Designing a nanobody against a DksA/TraR zinc finger protein

The starting design is a 122-residue nanobody with no reliably predicted position on its target, a zinc finger DksA/TraR C4-type domain-containing protein from Nocardioides. Every structure and binding outcome here comes from computation, and none from experiment.

Target sequence: MRVSHQLDQQSPDHSTDHFADLLAEAEQTRRNQLAGLPPDTSLVSAAHRASVTRILNSILAAQARLNAGTYGLCDDCKHEIDNRSLRARPWTTLCDPCIRR

Starting binder: QVQLQESGGGLVQAGGSLRLSCAASGTIYRIDEMGWYRQAPGKEREFVATIDYGRTADYADSVKGRFTISRDNAKNTVYLQMNSLKPEDTAVYYCAVFVDYGAFSPSENFYWGQGTQVTVSS

Structure prediction before any mutation:
Amino acid sequence: MRVSHQLDQQSPDHSTDHFADLLAEAEQTRRNQLAGLPPDTSLVSAAHRASVTRILNSILAAQARLNAGTYGLCDDCKHEIDNRSLRARPWTTLCDPCIRR
Amino acid sequence: QVQLQESGGGLVQAGGSLRLSCAASGTIYRIDEMGWYRQAPGKEREFVATIDYGRTADYADSVKGRFTISRDNAKNTVYLQMNSLKPEDTAVYYCAVFVDYGAFSPSENFYWGQGTQVTVSS
């Protein structure tokens, strides 16, 4: 479930609204990329389209996690994902230590 | 711009193994997906394997159980371990990457390497 902007604060607690905005922007960017790609007539175009599609699906899944209240948990260690990783790639499912292993 | 350099190809007998490497360099913040594709003589380029930044991999059915893709995110390098090689695996193998800068990304590019020859003899 998305957290709406209800407080006039500069605290880290507004990070959830920030991630919802980042995910929405990332979603729109990927949808624009797909609309601008040429028809799927070669392996090169198909590979590019497939990669963008996989990223879009990851973004949509992250939005679902926000809505369900499970966003920001690392799939490997089950701890909270560091904010630096989430700001850089808000659809990430792994914290920085687990990515680096 | 991103440059890709494959290495590790060569000639090997059927049943043998090879390990391909592909190093990405240039203006890179993060590479979201890295992958391997191949093109046999007279055939179209086909998918072999991909791995995302979180190391979730996907494989073509023809290589499952024999090939393993992995990546080193600190070095921006992708690997393909090829075991139990068959003459049908003979091809030029191409590395490809999809660069994604997340929320800062204006537009993403998909980059291809120049390829490395793998030849599997009977």
């Amino acid at each position: 479930m998305r957290v709406s902007h209800q407080l006039d604060q500069q605290s880290p607690d507004h990070s959830t609204d920030h991630f919802a905005d980042l995910l929405a922007e990332a979603e729109q960017t990927r949808r624009n990329q797909l609309a601008g790609l040429p028809p799927d007539t070669s392996l090169v175009s198909a590979a590019h389209r497939a990669s963008v599609t996989r990223i879009l699906n990851s973004i949509l899944a992250a939005q679902a996690r926000l809505n369900a209240g499970t966003y920001g948990l690392c799939d490997d260690c089950k701890h909270e994902i560091d904010n630096r990783s989430l700001r850089a790639r808000p659809w990430t499912t792994l914290c920085d230590p687990c990515i680096r292993r | 711009q991103v440059q890709l350099q494959e290495s590790g190809g060569g000639l090997v007998q059927a049943g043998g193994s090879l390990r391909l490497s592909c190093a990405a360099s240039g203006t890179i913040y993060r590479i979201d997906e890295m992958g391997w594709y191949r093109q046999a003589p007279g055939k179209e380029r086909e998918f072999v394997a991909t791995i995302d930044y979180g190391r979730t991999a996907d494989y073509a059915d023809s290589v499952k159980g024999r090939f393993t893709i992995s990546r080193d995110n600190a070095k921006n390098t992708v690997y393909l371990q090829m075991n139990s090689l068959k003459p049908e695996d003979t091809a030029v193998y191409y590395c490809a990457v999809f660069v994604d800068y997340g929320a800062f990304s204006p537009s993403e590019n998909f980059y291809w390497g120049q390829g490395t020859q793998v030849t599997v003899s009977s």

Residues are numbered sequentially along each chain, without an antibody numbering scheme. Each step makes its swaps on the running best and is compared with it. CDR1, CDR2 and CDR3 are the binder's variable loops.

1. How would you characterise the binding outcome of R55E with Y101I? Predicted binding is impaired. The swaps reverse a charge in CDR2 and replace an aromatic ring in CDR3 with a branched aliphatic side chain. Neither design settles into a trustworthy pose, so no contact explains the drop. The start remains the running best.

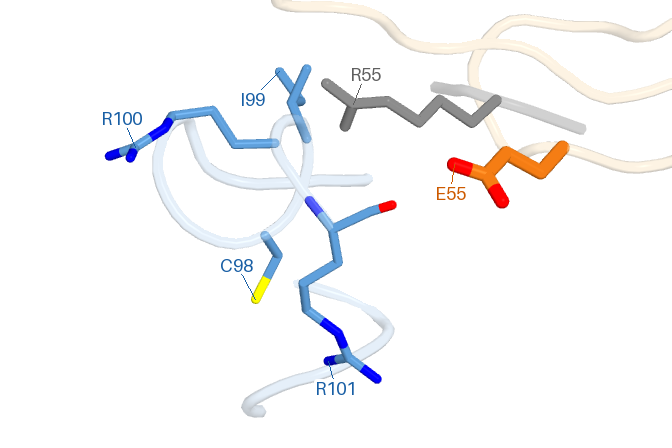
R55E is shown near target Cys98, Ile99, Arg100 and Arg101, with the old side chain gray, the new one orange and the target's residues blue. These views use one predicted model apiece and draw its polar contacts as dashes; only those that persist from model to model count as bonds in the text.

2. Are R55G and F98K together good or bad for binding? Bad, by prediction. CDR2 loses a long, positive side chain, while CDR3 trades a hydrophobic ring for a charge. With the pose still uncertain, neither swap can be singled out, and the pair is dropped.

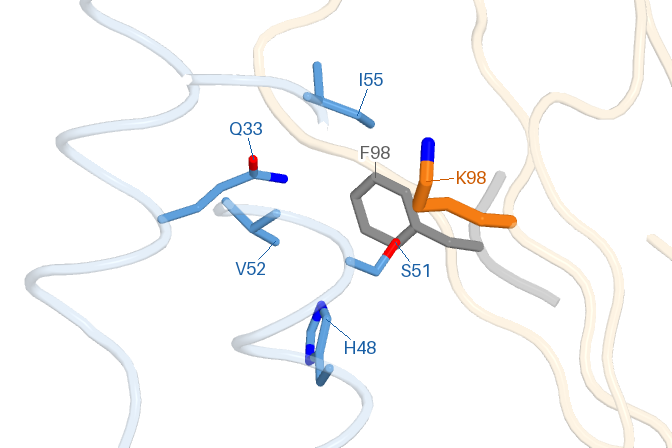
F98K is shown with target Gln33, His48, Ser51, Val52 and Ile55.

3. Does the R55Y, D100W variant hold onto the target as well as before? Yes, about as well in the model. Two charged residues, in CDR2 and CDR3, become large aromatics, yet no dependable pose emerges. Neither swap is kept.

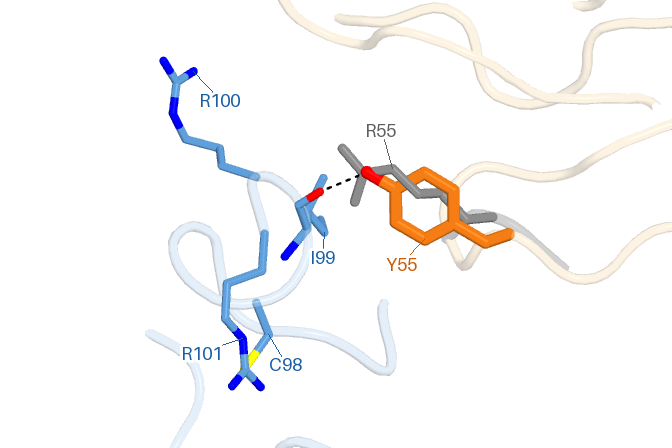
R55Y is shown with target Cys98, Ile99, Arg100 and Arg101.

4. Does the D32Y, S105R variant bind more tightly than the running best? No, predicted binding is essentially unchanged. CDR1 exchanges an acid for an aromatic ring and CDR3 gains a positive charge. The binder's placement remains unresolved, and the start stays.

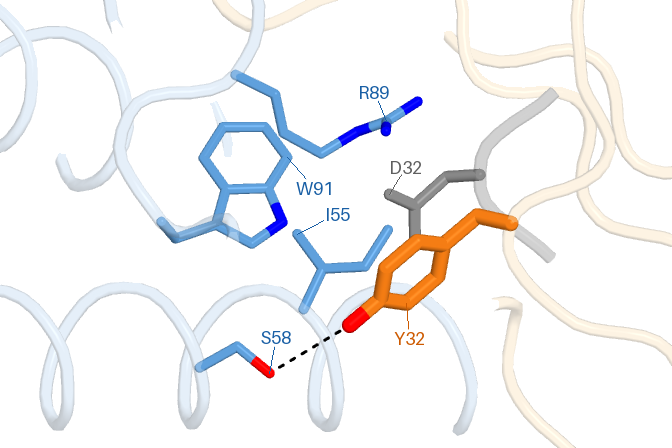
D32Y is shown with target Ile55, Ser58, Arg89 and Trp91.

5. If the budget covers only variants that improve binding, does S107Q with F110S qualify? It doesn't; computed binding is flat. One CDR3 side chain grows and another loses its ring. Without a reliable pose, this says little about what either position needs, and both swaps are set aside.

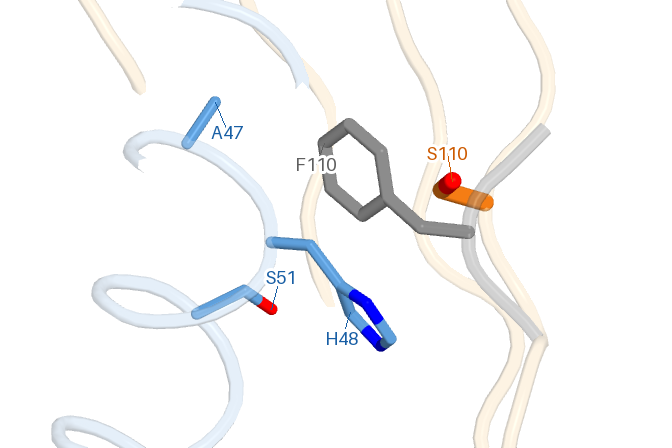
F110S is shown with target Ala47, His48 and Ser51.

6. What is the binding outcome of F98W with Y101F? Binding is predicted to be impaired. Both CDR3 positions stay aromatic, one growing larger and the other losing its hydroxyl. There are no dependable contacts to account for the decline, and the pair is discarded.

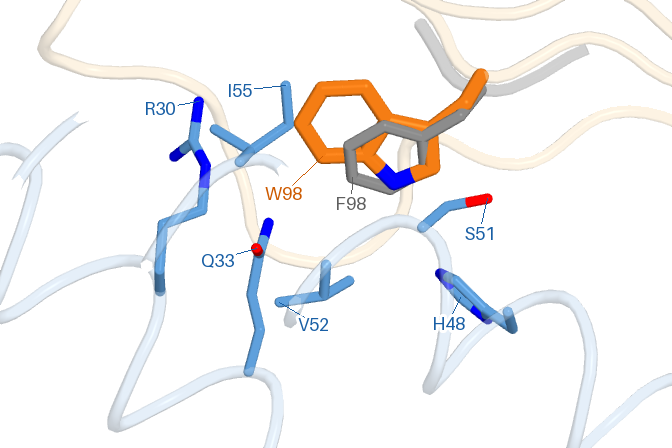
F98W is shown with target Arg30, Gln33, His48, Ser51, Val52 and Ile55.

7. Is R55K with F98R good or bad for binding? Bad, according to the model. CDR2 keeps its positive charge and CDR3 acquires one, with the pose still undefined. All three variants replacing binder Phe98 fare worse, which suggests that it matters, although each carries a second swap. The start stays.

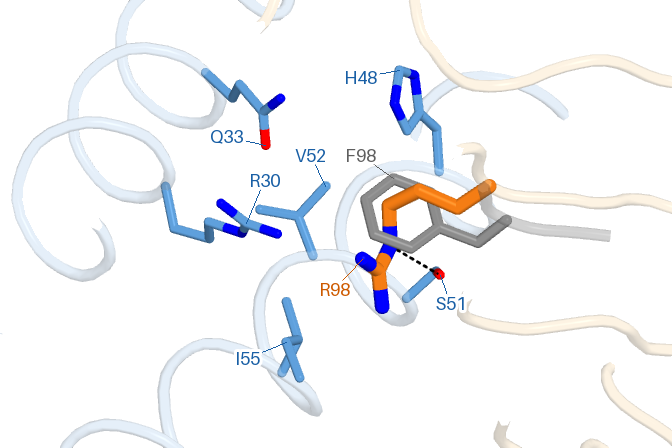
F98R is shown with target Arg30, Gln33, His48, Ser51, Val52 and Ile55.

8. Does the D100M variant hold onto the target as well as before? Yes, and it is predicted to hold even better. The binder now adopts a credible pose, with Met100 in CDR3 resting against target Trp91. A flexible, nonpolar side chain probably suits that ring better than a short acid that is costly to remove from water. Tryptophan here brought no gain alongside R55Y, so shape may count too. D100M is carried forward.

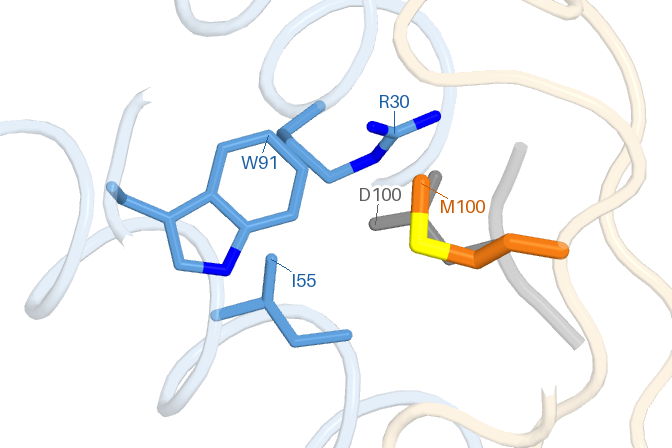
D100M is shown with target Arg30, Ile55 and Trp91.

9. Does the Y53I variant bind more tightly than the running best? Yes, it is expected to bind more tightly. Binder Tyr53 in CDR2 lies against target Arg89 and Ile99, whereas isoleucine keeps only the Ile99 contact. A compact aliphatic side chain may fit this hydrophobic partner more neatly, though the contacts alone do not explain the gain. Y53I joins the running best.

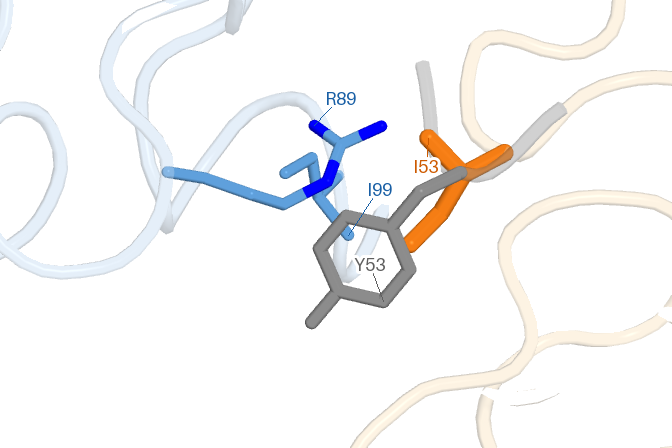
Y53I is shown with target Arg89 and Ile99.

10. On a budget reserved for improvements, does R55G with M100E qualify? It doesn't; predicted binding falls sharply. In the running best, binder Arg55 hydrogen-bonds to the backbone of target Cys98, Ile99 and Arg101, while binder Met100 sits against target Trp91. Glycine has no side chain to donate those bonds, and glutamate puts an acid back at position 100. Either could explain why the pose becomes unreliable. Both are rejected.

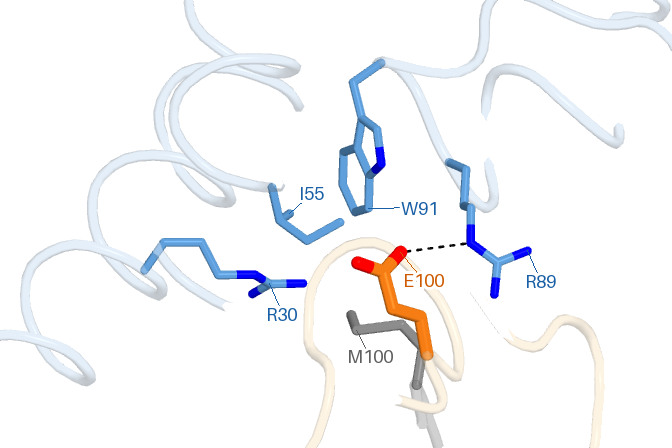
M100E is shown with target Arg30, Ile55, Arg89 and Trp91.

11. How would you characterise the outcome of D32V with S105L? Modelled binding is severely impaired. Binder Asp32 in CDR1 touches target Ile55 and forms a salt bridge with target Arg89; valine keeps only the Ile55 contact. In CDR3, the backbone of Ser105 hydrogen-bonds to target Arg30, which Leu105 merely grazes. Binder Phe104 also loses contact with target Ala26 and Pro90. The missing polar bonds plausibly contribute, but the swaps are not tested separately. Neither is kept.

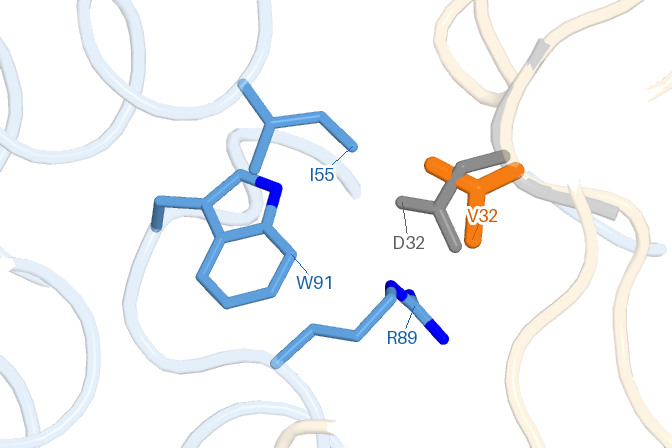
D32V is shown with target Ile55, Arg89 and Trp91.

12. Is P106S with N109Y good or bad for binding? Neither, in the prediction. In CDR3, Pro106 only brushes target Thr29, and serine is similarly light on Thr29, Arg30 and Gln33. Binder Asn109 hydrogen-bonds to target Gln33, while tyrosine finds no lasting partner.

Elsewhere, binder Met100 gains packing against target Arg30 and Ile55 and a backbone hydrogen bond to Arg89. Binder Asp32 leaves target Ile55, and binder Phe110 leaves target Ser51. Gains and losses may cancel, and the running best is unchanged.

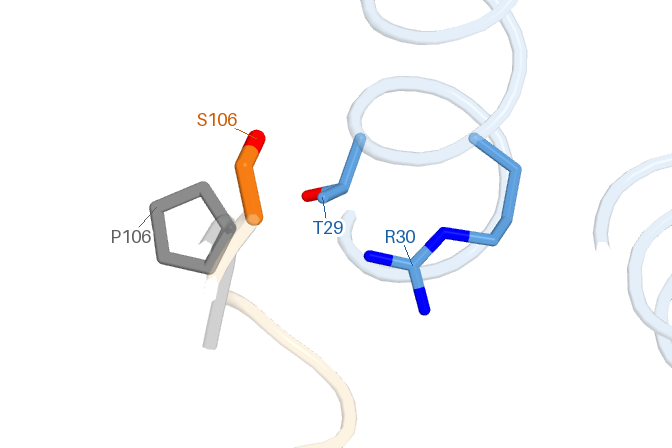
P106S is shown with target Thr29 and Arg30.

13. Does the E33W, F104Y variant still hold onto the target as well as before? No, it is predicted to hold far less well. Binder Glu33 in CDR1 lies against target Ser51 and Arg54, with a hydrogen bond to the first and a salt bridge to the second. Binder Phe104 covers target Leu22, Glu25, Ala26 and Pro90. The variant has no dependable pose. Losing the acid, or adding a hydroxyl against a largely nonpolar patch, could be responsible. Both swaps are dropped.

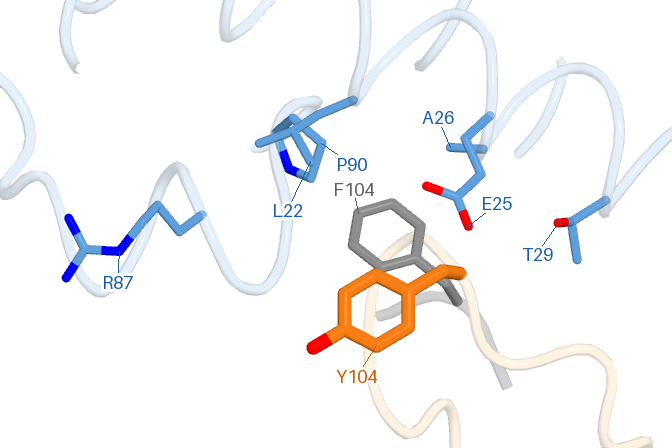
F104Y is shown with target Leu22, Glu25, Ala26, Thr29, Arg87 and Pro90.

14. Does the D32F, E33R variant bind more tightly than the running best? No, computed binding is much weaker. These swaps remove both CDR1 acids, which pair with target Arg89 and Arg54, and the binder no longer has a clear placement. A likely reading is that this arginine-bearing surface favors negative partners and repels an added arginine. The acids stay.

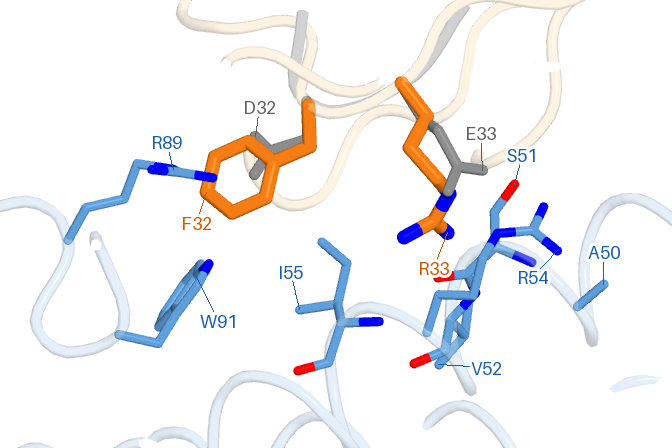
E33R and D32F are shown with the variant laid onto the earlier design's pose, near target Ala50, Ser51, Val52, Arg54, Ile55, Arg89 and Trp91.

15. With funds only for better binders, does S105T with E108D qualify? It qualifies; predicted binding goes up. In CDR3, Thr105 preserves serine's backbone hydrogen bond to target Arg30. Binder Glu108 scarcely reaches target His48, whereas the shorter Asp108 hydrogen-bonds to both Gln33 and His48. Binder Asp32 loses its packing on target Ile55. Better placement of the acid may explain the gain, but the credit belongs to the pair, and both are carried forward.

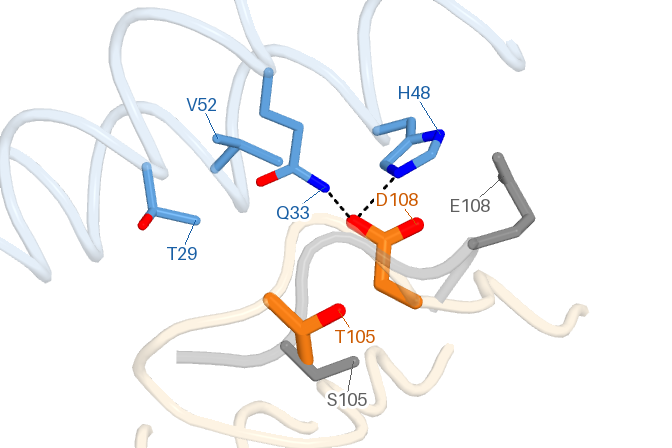
E108D and S105T are shown with target Thr29, Gln33, His48 and Val52.

16. What is the binding outcome of D108V? Predicted binding is impaired. Valine still touches target Gln33 and His48, but its side chain cannot hydrogen-bond as aspartate does. Binder Arg55 also loses its bond to the backbone of target Ile99. New packing, of binder Asp32 on target Ile55 and framework Tyr37 on target Leu43, does not make up the difference. This spot appears to favor a short polar partner, and Asp108 stays.

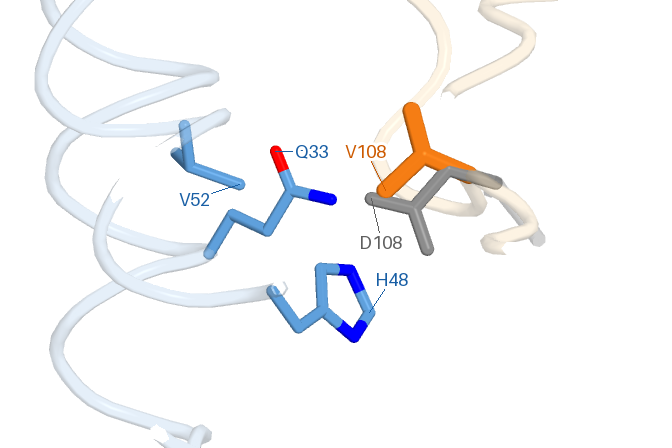
D108V is shown with target Gln33, His48 and Val52.

17. Is D52Y with V99L good or bad for binding? Good, by prediction. Binder Asp52 in CDR2 only skims target Ser58, while tyrosine packs against target Arg54, as aromatic rings often do with arginine. Binder position 99 in CDR3 has no steady target contact either way, so any effect there is probably indirect.

The interface also shifts. Binder Tyr29, Arg30 and Tyr37 gain packing on target Arg89, Ile99 and Leu43, respectively. Binder Glu33 loses packing on target Arg54, binder Phe104 leaves target Pro90, and binder Arg55 loses its bond to target Ile99. Both swaps are kept, with their separate contributions unknown.

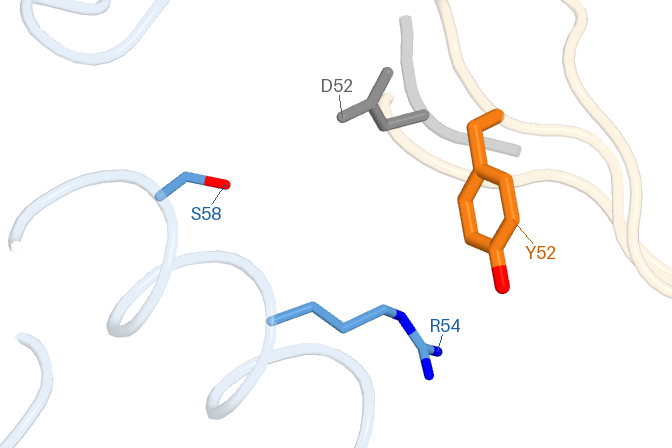
D52Y is shown with target Arg54 and Ser58.

18. Does the M100E, F104Y variant hold onto the target as well as before? No, its modelled hold is far weaker. Binder Met100 packs on target Arg30 and Trp91 and bonds through its backbone to Arg89; glutamate replaces all this with a salt bridge to Arg30. Binder Tyr104 has no steady contact, where phenylalanine covers target Leu22, Glu25 and Ala26. Binder Tyr29, Arg30 and Ala103 lose packing too.

New polar links appear, from binder Asp32, Arg55 and Gly102 to target Arg54, Ile99 and Arg30, respectively. They apparently cannot repay the lost packing, and the pair is rejected.

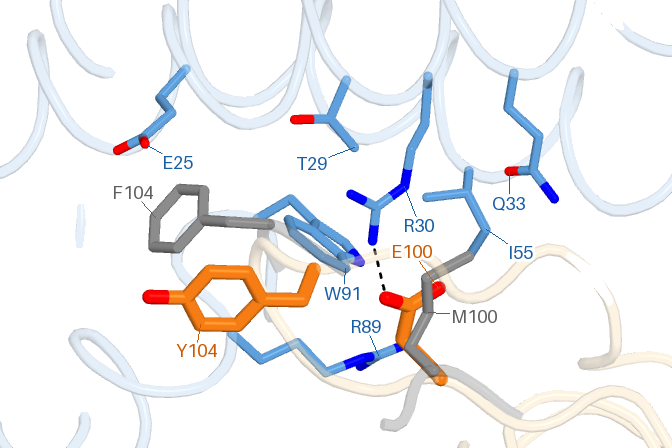
M100E and F104Y are shown with target Glu25, Thr29, Arg30, Gln33, Ile55, Arg89 and Trp91.

The overall best is the design from step 17, carrying D52Y, Y53I, V99L, D100M, S105T and E108D. It has a confidently modelled interface and is predicted to bind far better than the start.

Final binder: QVQLQESGGGLVQAGGSLRLSCAASGTIYRIDEMGWYRQAPGKEREFVATIYIGRTADYADSVKGRFTISRDNAKNTVYLQMNSLKPEDTAVYYCAVFLMYGAFTPSDNFYWGQGTQVTVSS

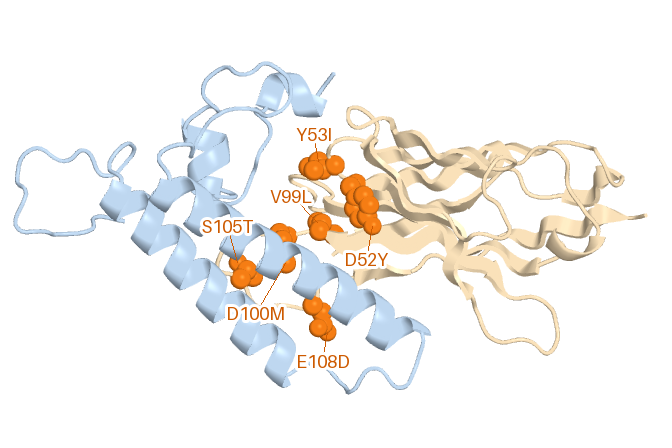
The whole final complex is shown with the target pale blue, the binder pale orange and the side chains that differ from the start as orange spheres.

The predictions favor a hydrophobic CDR3 for this target. Binder Met100 and Ala103 meet target Trp91, and binder Phe104 covers target Leu22, Glu25 and Ala26. Binder Phe98 and Phe110 lie along the target helix bearing His48 and Ser51, while framework Tyr37, Arg45 and Trp112 meet target Leu43 or Val44. In CDR2, the models favor compact Ile53 against target Ile99 and, in combination with Leu99, aromatic Tyr52 against target Arg54.

Around this packing, they favor well-placed polar groups. Binder Asp32 and Glu33 pair with target Arg89 and Arg54, and binder Arg30 pairs with target Asp96. Binder Arg55 bonds to the backbone of target Arg101, and the backbone of binder Ala103 and Thr105 bonds to target Arg30. Target Gln33 and His48 call for hydrogen-bonding partners, a role first seen for binder Asp108 and Asn109 and filled by Asn109 in the final model.

The predictions disfavor aspartate at binder position 100 and valine at 108. On the less direct evidence of paired swaps, they also argue against glutamate at 100, tyrosine at 104, replacing Phe98, and removing the CDR1 acids once the binder has a settled pose.